The target is elongation factor P from Tieghemiomyces parasiticus, possibly just one domain of it: MASFFLTHFRRALAASPQPAPQTTPGLRLAQTLRTYRTASGSLRAGNVIEYASAPWVVVRRELGGTGRGVGLVKMELRNAVTGQKKVERCKSDTEFEVLHLKSRPHEFLYTVDSTLHLMNPASLEEIEISADMLSGGPDMAKLVQDGMTLQVQSLEDDVPLLVHLPKSATYTVANVTPKASRAKGANLCPAELDNGVKVTVPDFVHPGDQVVIDLETRKYIARA

The starting binder is a nanobody of 121 residues: QVQLVESGGGLVQAGGSLRLSCAASGFTFSNAVMAWYRQAPGKEREWVAAIDLSDGDTRYADSVKGRFTISRDNAKNTVYLQMNSLKPEDTAVYYCNVWGRVPGRGLSFYWGQGTQVTVSA

This is the structural model for those sequences.
Amino acid sequence: MASFFLTHFRRALAASPQPAPQTTPGLRLAQTLRTYRTASGSLRAGNVIEYASAPWVVVRRELGGTGRGVGLVKMELRNAVTGQKKVERCKSDTEFEVLHLKSRPHEFLYTVDSTLHLMNPASLEEIEISADMLSGGPDMAKLVQDGMTLQVQSLEDDVPLLVHLPKSATYTVANVTPKASRAKGANLCPAELDNGVKVTVPDFVHPGDQVVIDLETRKYIARA
Amino acid sequence: QVQLVESGGGLVQAGGSLRLSCAASGFTFSNAVMAWYRQAPGKEREWVAAIDLSDGDTRYADSVKGRFTISRDNAKNTVYLQMNSLKPEDTAVYYCNVWGRVPGRGLSFYWGQGTQVTVSA
Repeated sequence: MASFFLTHFRRALAASPQPAPQTTPGLRLAQTLRTYRTASGSLRAGNVIEYASAPWVVVRRELGGTGRGVGLVKMELRNAVTGQKKVERCKSDTEFEVLHLKSRPHEFLYTVDSTLHLMNPASLEEIEISADMLSGGPDMAKLVQDGMTLQVQSLEDDVPLLVHLPKSATYTVANVTPKASRAKGANLCPAELDNGVKVTVPDFVHPGDQVVIDLETRKYIARA
Repeated sequence: QVQLVESGGGLVQAGGSLRLSCAASGFTFSNAVMAWYRQAPGKEREWVAAIDLSDGDTRYADSVKGRFTISRDNAKNTVYLQMNSLKPEDTAVYYCNVWGRVPGRGLSFYWGQGTQVTVSA
């Protein structure tokens, strides 16, 4: 009782917003989503759209077409609430409502199984998120490091929908498979990072070297 | 007007069970996505489970898989959260949430009031 009271008192003095919605019992105001319209050809991975009565994350968007005129778009979508996956094909000028989300930095603490434990550094509140909420899919959890700042995108600060890793991070190379042939153009070698993630690196990279990896593409950027 | 009313919270010993209910009105139940969230002291609100009412697809947070089951009764416009093998770490206020279309407003998003669940060691 006293511990709970003191915790709430300190939080109020820090002027942190209440994490729960501020609604009056028995009086339900409609919570209208803030959206903007855009053509499917302008969507990007990480956008969250209104689709099939739910928020859906654009996982990947590919442009195509067979000739002149309006192009075709293939979108891989993931329901932000249920995780269900779908593929949508439409003309590139087909419009969708894109949700406005707010992004807040959270500090990575640790992982238990497939659950990431994060802390909001402003409020000092902790949150547990599933690796399935990571942009790029649950395998992205292998790239998360101690001290990494993740961006948690939420609807109106109280419904997390998507979590992003930083654009790049530095990793230590554990193993490099020596190239067996002189392939023309690119001297890239299969490699394994000390976290078990497999990448390709230039042939001048050796075990023990630190490398900067683009986390969206998993491509080598530079030696650190 | 959309209404979500949670019930079924209470005090229970570790290892015990509770069933939460969320009675819903004011939207087309069969086309909604409903979810349970929880918030413990010192934590942000976090997702627990979800059900797509159009096809019955369900999903769970890893921390509750195998212990919690989300289900529905279409005749009563109600979603349930059966919570078994409860742990002190499950202590929180549990909130029902819906994404659904409301005539004249399009896709909309609503919270219930919350119901307290307390799991004693």

Residues are numbered sequentially along each chain, without an antibody numbering scheme. Every structure here is a model, and every gain, loss or tie is a computational estimate, not a measurement.

At the start, the binder's CDR3 loop lies along target residues 29–33 and reaches a hydrophobic patch that includes target L33, P55, V81 and L155. CDR1 and CDR2 meet the target loop bearing V81 and T82, while the framework runs beside the target strand from E125 to E128. Each mutant is built on, and compared with, the best design so far, called the reference.

What happens with V33I/L107D, in CDR1 and CDR3? The mutant ranks lower and is set aside. In the reference, binder V33 rests on target V81, and binder L107 lies against target L33, E50, S53 and A54. The mutant has no reliable pose. An aspartate between a leucine and a glutamate could suffer both burial and charge repulsion, but the bulkier isoleucine may share the blame.

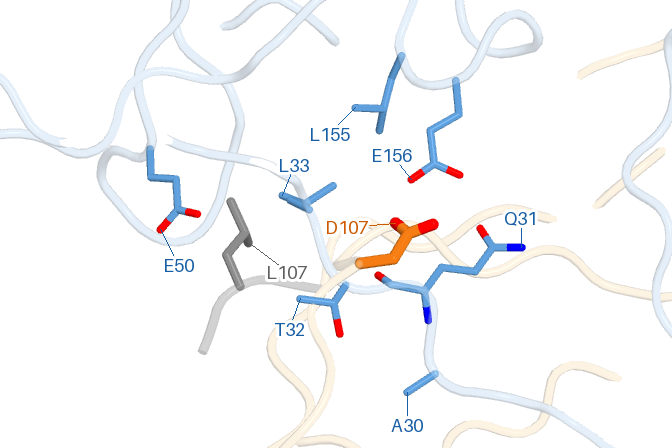
L107D overlaid on the reference pose near target L33 and E50, with the old side chain gray, the new one orange and target residues blue. Each close-up shows one of several predicted models, with close polar atoms joined by dashes; the text counts only contacts that most of the models share.

How does D55N, in CDR2, fare? Predicted binding is much stronger, and this mutant becomes the reference. Both aspartate and asparagine only graze target Q84, so the contacts do not explain the gain. The mutation keeps the shape but removes a negative charge, which may help in a loop that also carries binder D52 and D57.

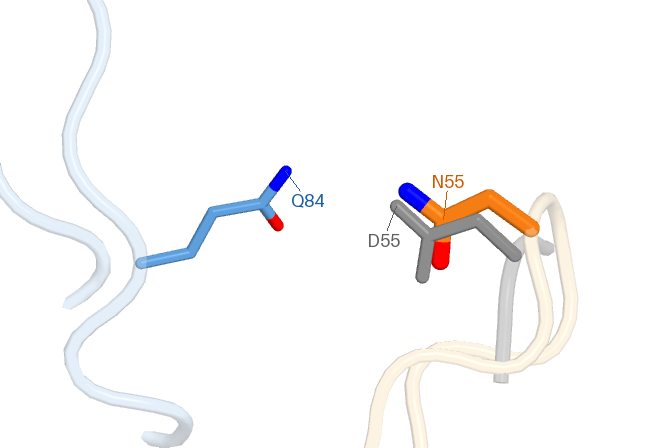
D55N beside target Q84.

What about S108N/Y110G, both in CDR3? The pair comes out far behind in the prediction. Asparagine 108 settles against target Q31, which serine only brushed, but glycine 110 gives up the tyrosine's packing on target A30. New contacts from binder V2 and Q113 to target A30 and L27 do not compensate. Losing the ring and loosening the backbone is a plausible cost, though the two mutations cannot be separated.

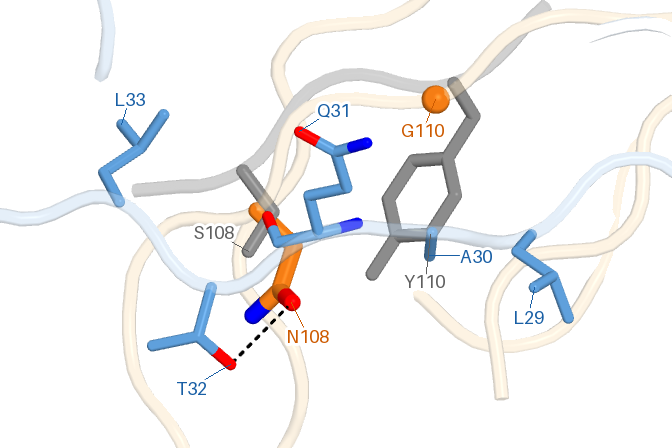
S108N/Y110G along target residues L29 to L33.

What does F109N do in the same loop? It is computed to be favorable and joins the reference. Phenylalanine packs on target Q31, L33, L155 and V159 and makes a backbone hydrogen bond with Q31. Asparagine keeps only the L155 contact, while binder Q1 picks up target L27. These contacts offer no clear reason for the gain, a reminder that touching more of the target need not rank higher.

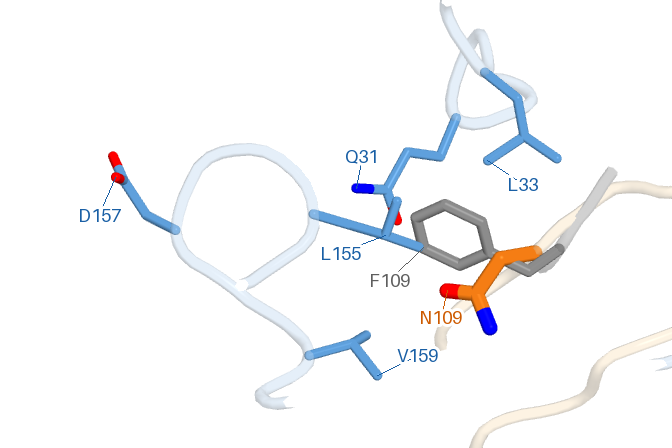
F109N among target Q31, L33, L155, D157 and V159.

And if N55D restores the CDR2 aspartate? It is predicted to weaken binding greatly, so asparagine stays. Position 55 again hardly reaches target Q84. Elsewhere, binder Q1, W99 and R101 lose contacts with target L27, L161 and S53, while binder Y37 and D62 gain others. The preference for the neutral amide now holds in two backgrounds, still without a direct contact to explain it.

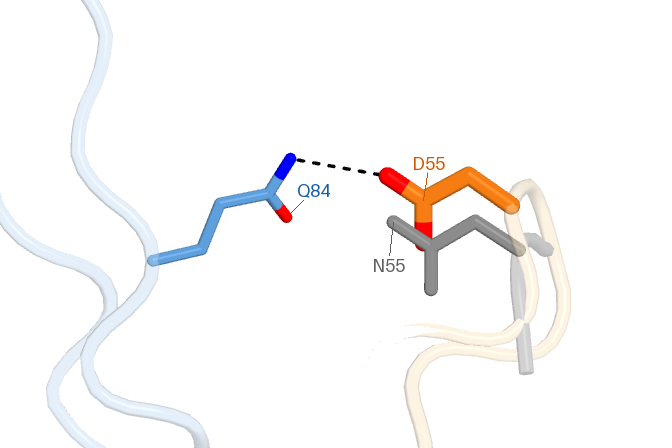
N55D beside target Q84.

Does S108T, in CDR3, make a difference? The mutant ranks about level, and the reference stands. Serine skims target L33, and threonine skims both L33 and Q31, so the added methyl group finds little to press against. Binder W111 also loses a backbone hydrogen bond to target R28, at no evident net cost.

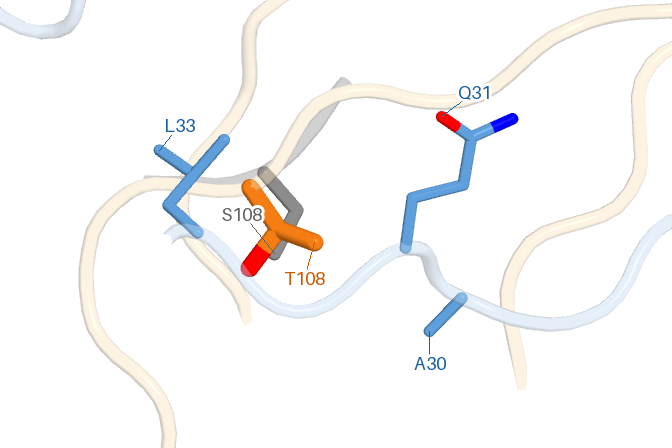
S108T near target A30, Q31 and L33.

What comes of W99F/G100V, near the start of CDR3? The pair ranks higher and is carried forward. Phenylalanine keeps the tryptophan's contacts with target L33, P55, V81 and L155, but not those with target L99 and L161. Neither glycine nor valine at 100 touches the target steadily. Binder L107 gains a backbone hydrogen bond with target L33, and binder Y37 and Y95 gain packing, while Q1, R101 and N109 each lose a contact. The smaller ring may fit better, or valine may stiffen the loop; neither mutation can be credited alone.

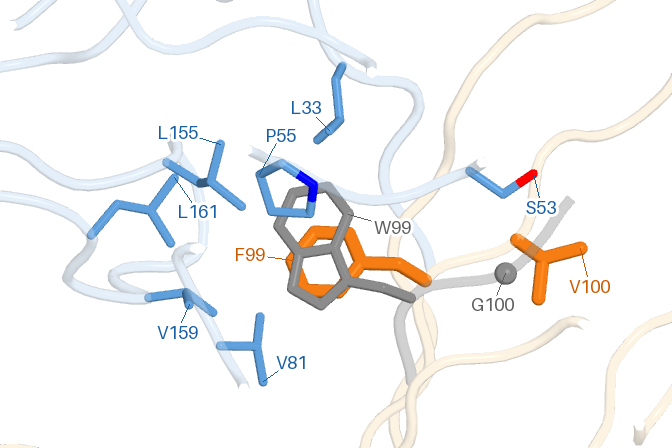
W99F/G100V with target L33, P55, V81 and L155.

How does A35F, at the end of CDR1, compare? It is computed to be unfavorable and is dropped. Alanine scarcely reaches target V81, whereas phenylalanine packs on both V81 and T82. But the pose shifts: binder W47 meets those same residues, while binder V33, A50 and R59 lose their hold on target V81. The ring appears to displace an existing fit.

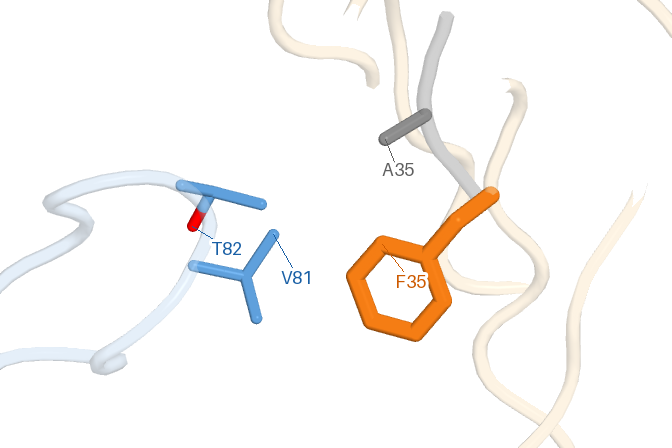
A35F against target V81 and T82.

What is the effect of V102L/S108T, both in CDR3? The mutant comes out ahead in the prediction and is the new reference. Position 102 has no lasting target contact before or after. Serine 108 by now hydrogen-bonds to target T32, and threonine keeps that bond while adding packing on target A30, Q31 and T32. Binder R101 also gains packing on target E50. The threonine's fit is a tempting explanation, but S108T alone was neutral in an earlier background, so L102 or the changed surroundings may matter.

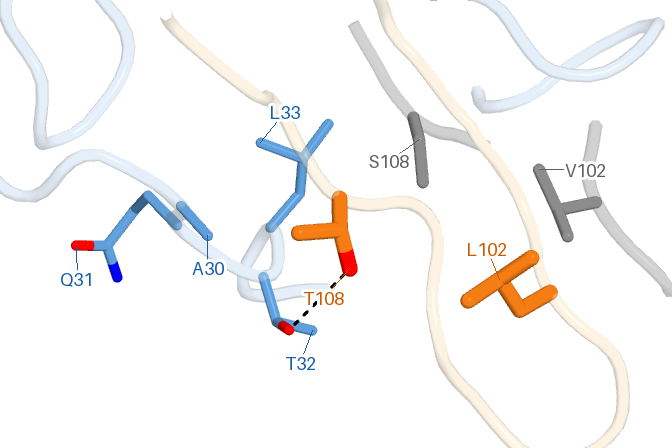
V102L/S108T with target residues A30 to L33.

What if CDR3 takes R101H/Y110H? Predicted binding is essentially unchanged, and the pair is not kept. Histidine 101 trades the arginine's salt bridge with target E50 for packing on target S53. Histidine 110 loses the tyrosine's contact with target A30 and only brushes Q31. The pose shifts, bringing binder F99 onto target V159 and binder L107 onto target P55 while other contacts fall away. The salt bridge therefore seems dispensable, at least in this combination.

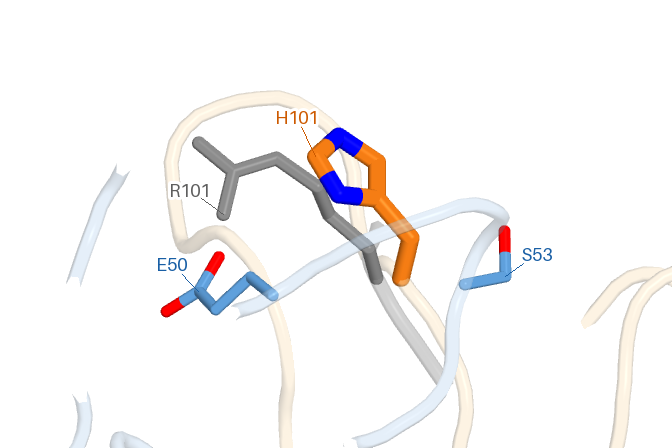
R101H near target E50 and S53.

Where does T108N/N109V, at adjacent CDR3 positions, land? It ranks lower, leaving the reference as it is. Asparagine 108 adds a hydrogen bond to the backbone of target T32 but loses target A30. In the reference, N109 now has a backbone hydrogen bond with target Q31 and another bond to target D157; valine keeps only the first. Binder W111 also loses its bond to D157, and binder D62 its bond to target T115. Lost polar pairing may outweigh the gains, though either mutation could be responsible.

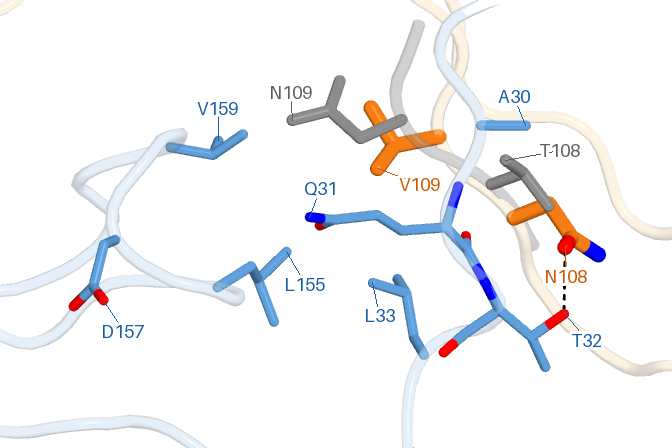
T108N/N109V with target Q31, T32 and D157.

What does F99T bring to CDR3? Predicted binding is much weaker, and phenylalanine stays. Its ring spans target L33, P55, V81 and L155, whereas with threonine the binder cannot be placed with confidence. A short, partly polar side chain probably leaves this hydrophobic patch unfilled.

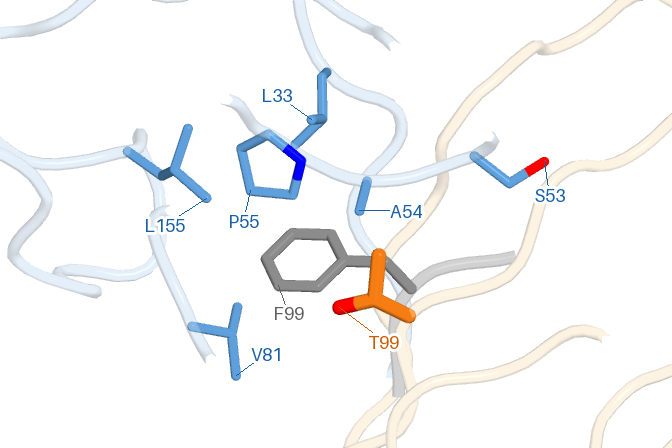
F99T overlaid on the reference pose, among target L33, P55, V81 and L155.

How about L107Y/N109T, further along the loop? The pair is computed to be strongly unfavorable and is discarded. The reference's L107 makes a backbone hydrogen bond with target L33 and packs on target L33, E50, S53 and A54, while its N109 bonds to target Q31 and D157. No dependable pose emerges for the mutant. Tyrosine may be too bulky, or threonine may reach D157 poorly.

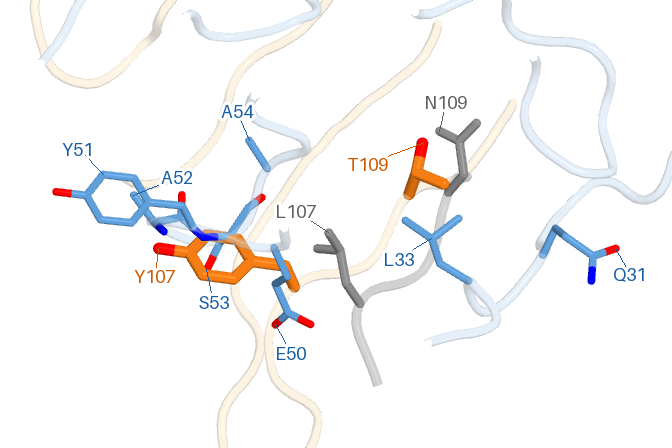
L107Y/N109T overlaid on the reference pose, near target Q31, L33, E50 and S53.

What follows from G106D, in CDR3? It comes out behind in the prediction, so glycine remains. Aspartate packs on target T32, which glycine only grazes, but binder R101 loses its packing on target E50. The loop may need glycine's freedom to turn, or the added charge may be unwelcome.

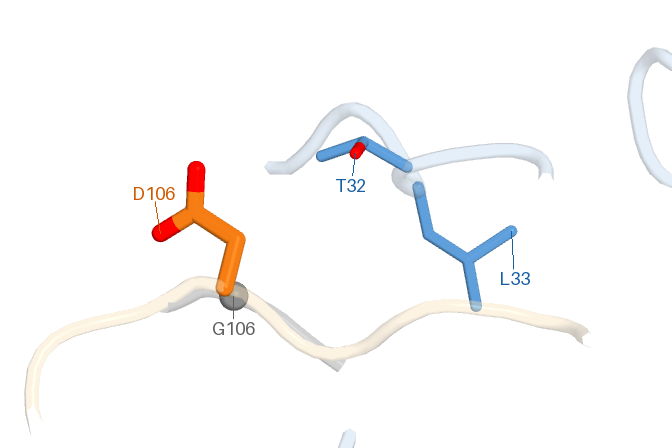
G106D beside target T32 and L33.

How does F99P play out in CDR3? It ranks far lower and is not adopted. In place of the phenylalanine's contacts with target L33, P55, V81 and L155, there is no trustworthy pose. Proline is nonpolar but short, and it constrains the backbone. Together with the threonine result, this suggests that the position needs size as well as hydrophobicity.

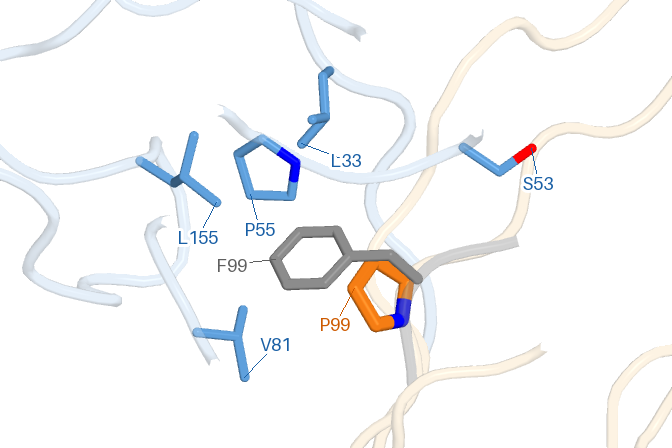
F99P overlaid on the reference pose, among target L33, P55, V81 and L155.

What does N109A change in CDR3? It is predicted to weaken binding, and asparagine is retained. Alanine preserves the backbone hydrogen bond with target Q31 but cannot bond to target D157, and the pose shifts. This single mutation suggests that the amide is useful in the current reference, although the D157 bond was not seen when asparagine first replaced phenylalanine.

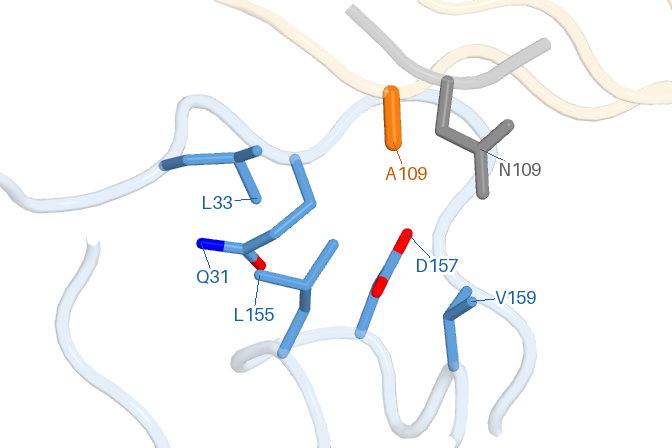
N109A among target Q31, L155, D157 and V159.

And L107M, in the same loop? Predicted binding is weaker, so leucine stays. Methionine keeps all of the leucine's contacts and adds target P55, while binder D62, far off in the framework, loses a hydrogen bond to target T115. The local contacts do not account for the decline; a branched, less flexible side chain may simply sit better here.

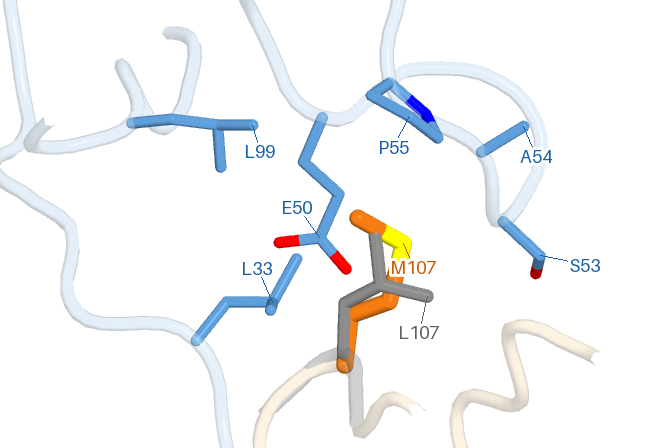
L107M against target L33, E50, S53, A54 and P55.

The best design overall carries D55N/W99F/G100V/V102L/S108T/F109N. It ranks far above the start, and its interface is predicted with confidence.

Its sequence is: QVQLVESGGGLVQAGGSLRLSCAASGFTFSNAVMAWYRQAPGKEREWVAAIDLSNGDTRYADSVKGRFTISRDNAKNTVYLQMNSLKPEDTAVYYCNVFVRLPGRGLTNYWGQGTQVTVSA

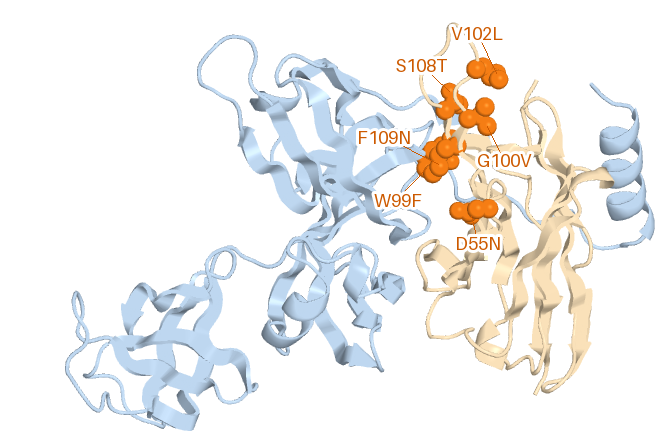
The whole final complex, with the target pale blue, the binder pale orange and the side chains that differ from the start as orange spheres.

What, then, does this target want? The predictions favor an aromatic ring at binder position 99, over target L33, P55, V81 and L155, and leucine at 107, between target L33 and residues 50–54. They favor a CDR3 that pairs its backbone with target Q31 and L33, with a small hydroxyl side chain at 108 for target T32 and asparagine at 109 for target D157. They also strongly prefer asparagine to aspartate at 55, despite its minimal contact. V100 and L102 belong to the best design, but their own contributions are unresolved.

The rest of the modelled interface rests on binder V33 and R59 at target V81 and T82, binder R59 at target D132, binder D52 and D57 at target Q84, and the framework along target E125 to E128, none of it tested by a single mutation. The predictions argue against threonine or proline at 99, a bulky ring at 35, aspartate at 106, methionine at 107 and alanine at 109. Aspartate or tyrosine at 107 and glycine at 110 are also suspect, though each appears only in a double mutant.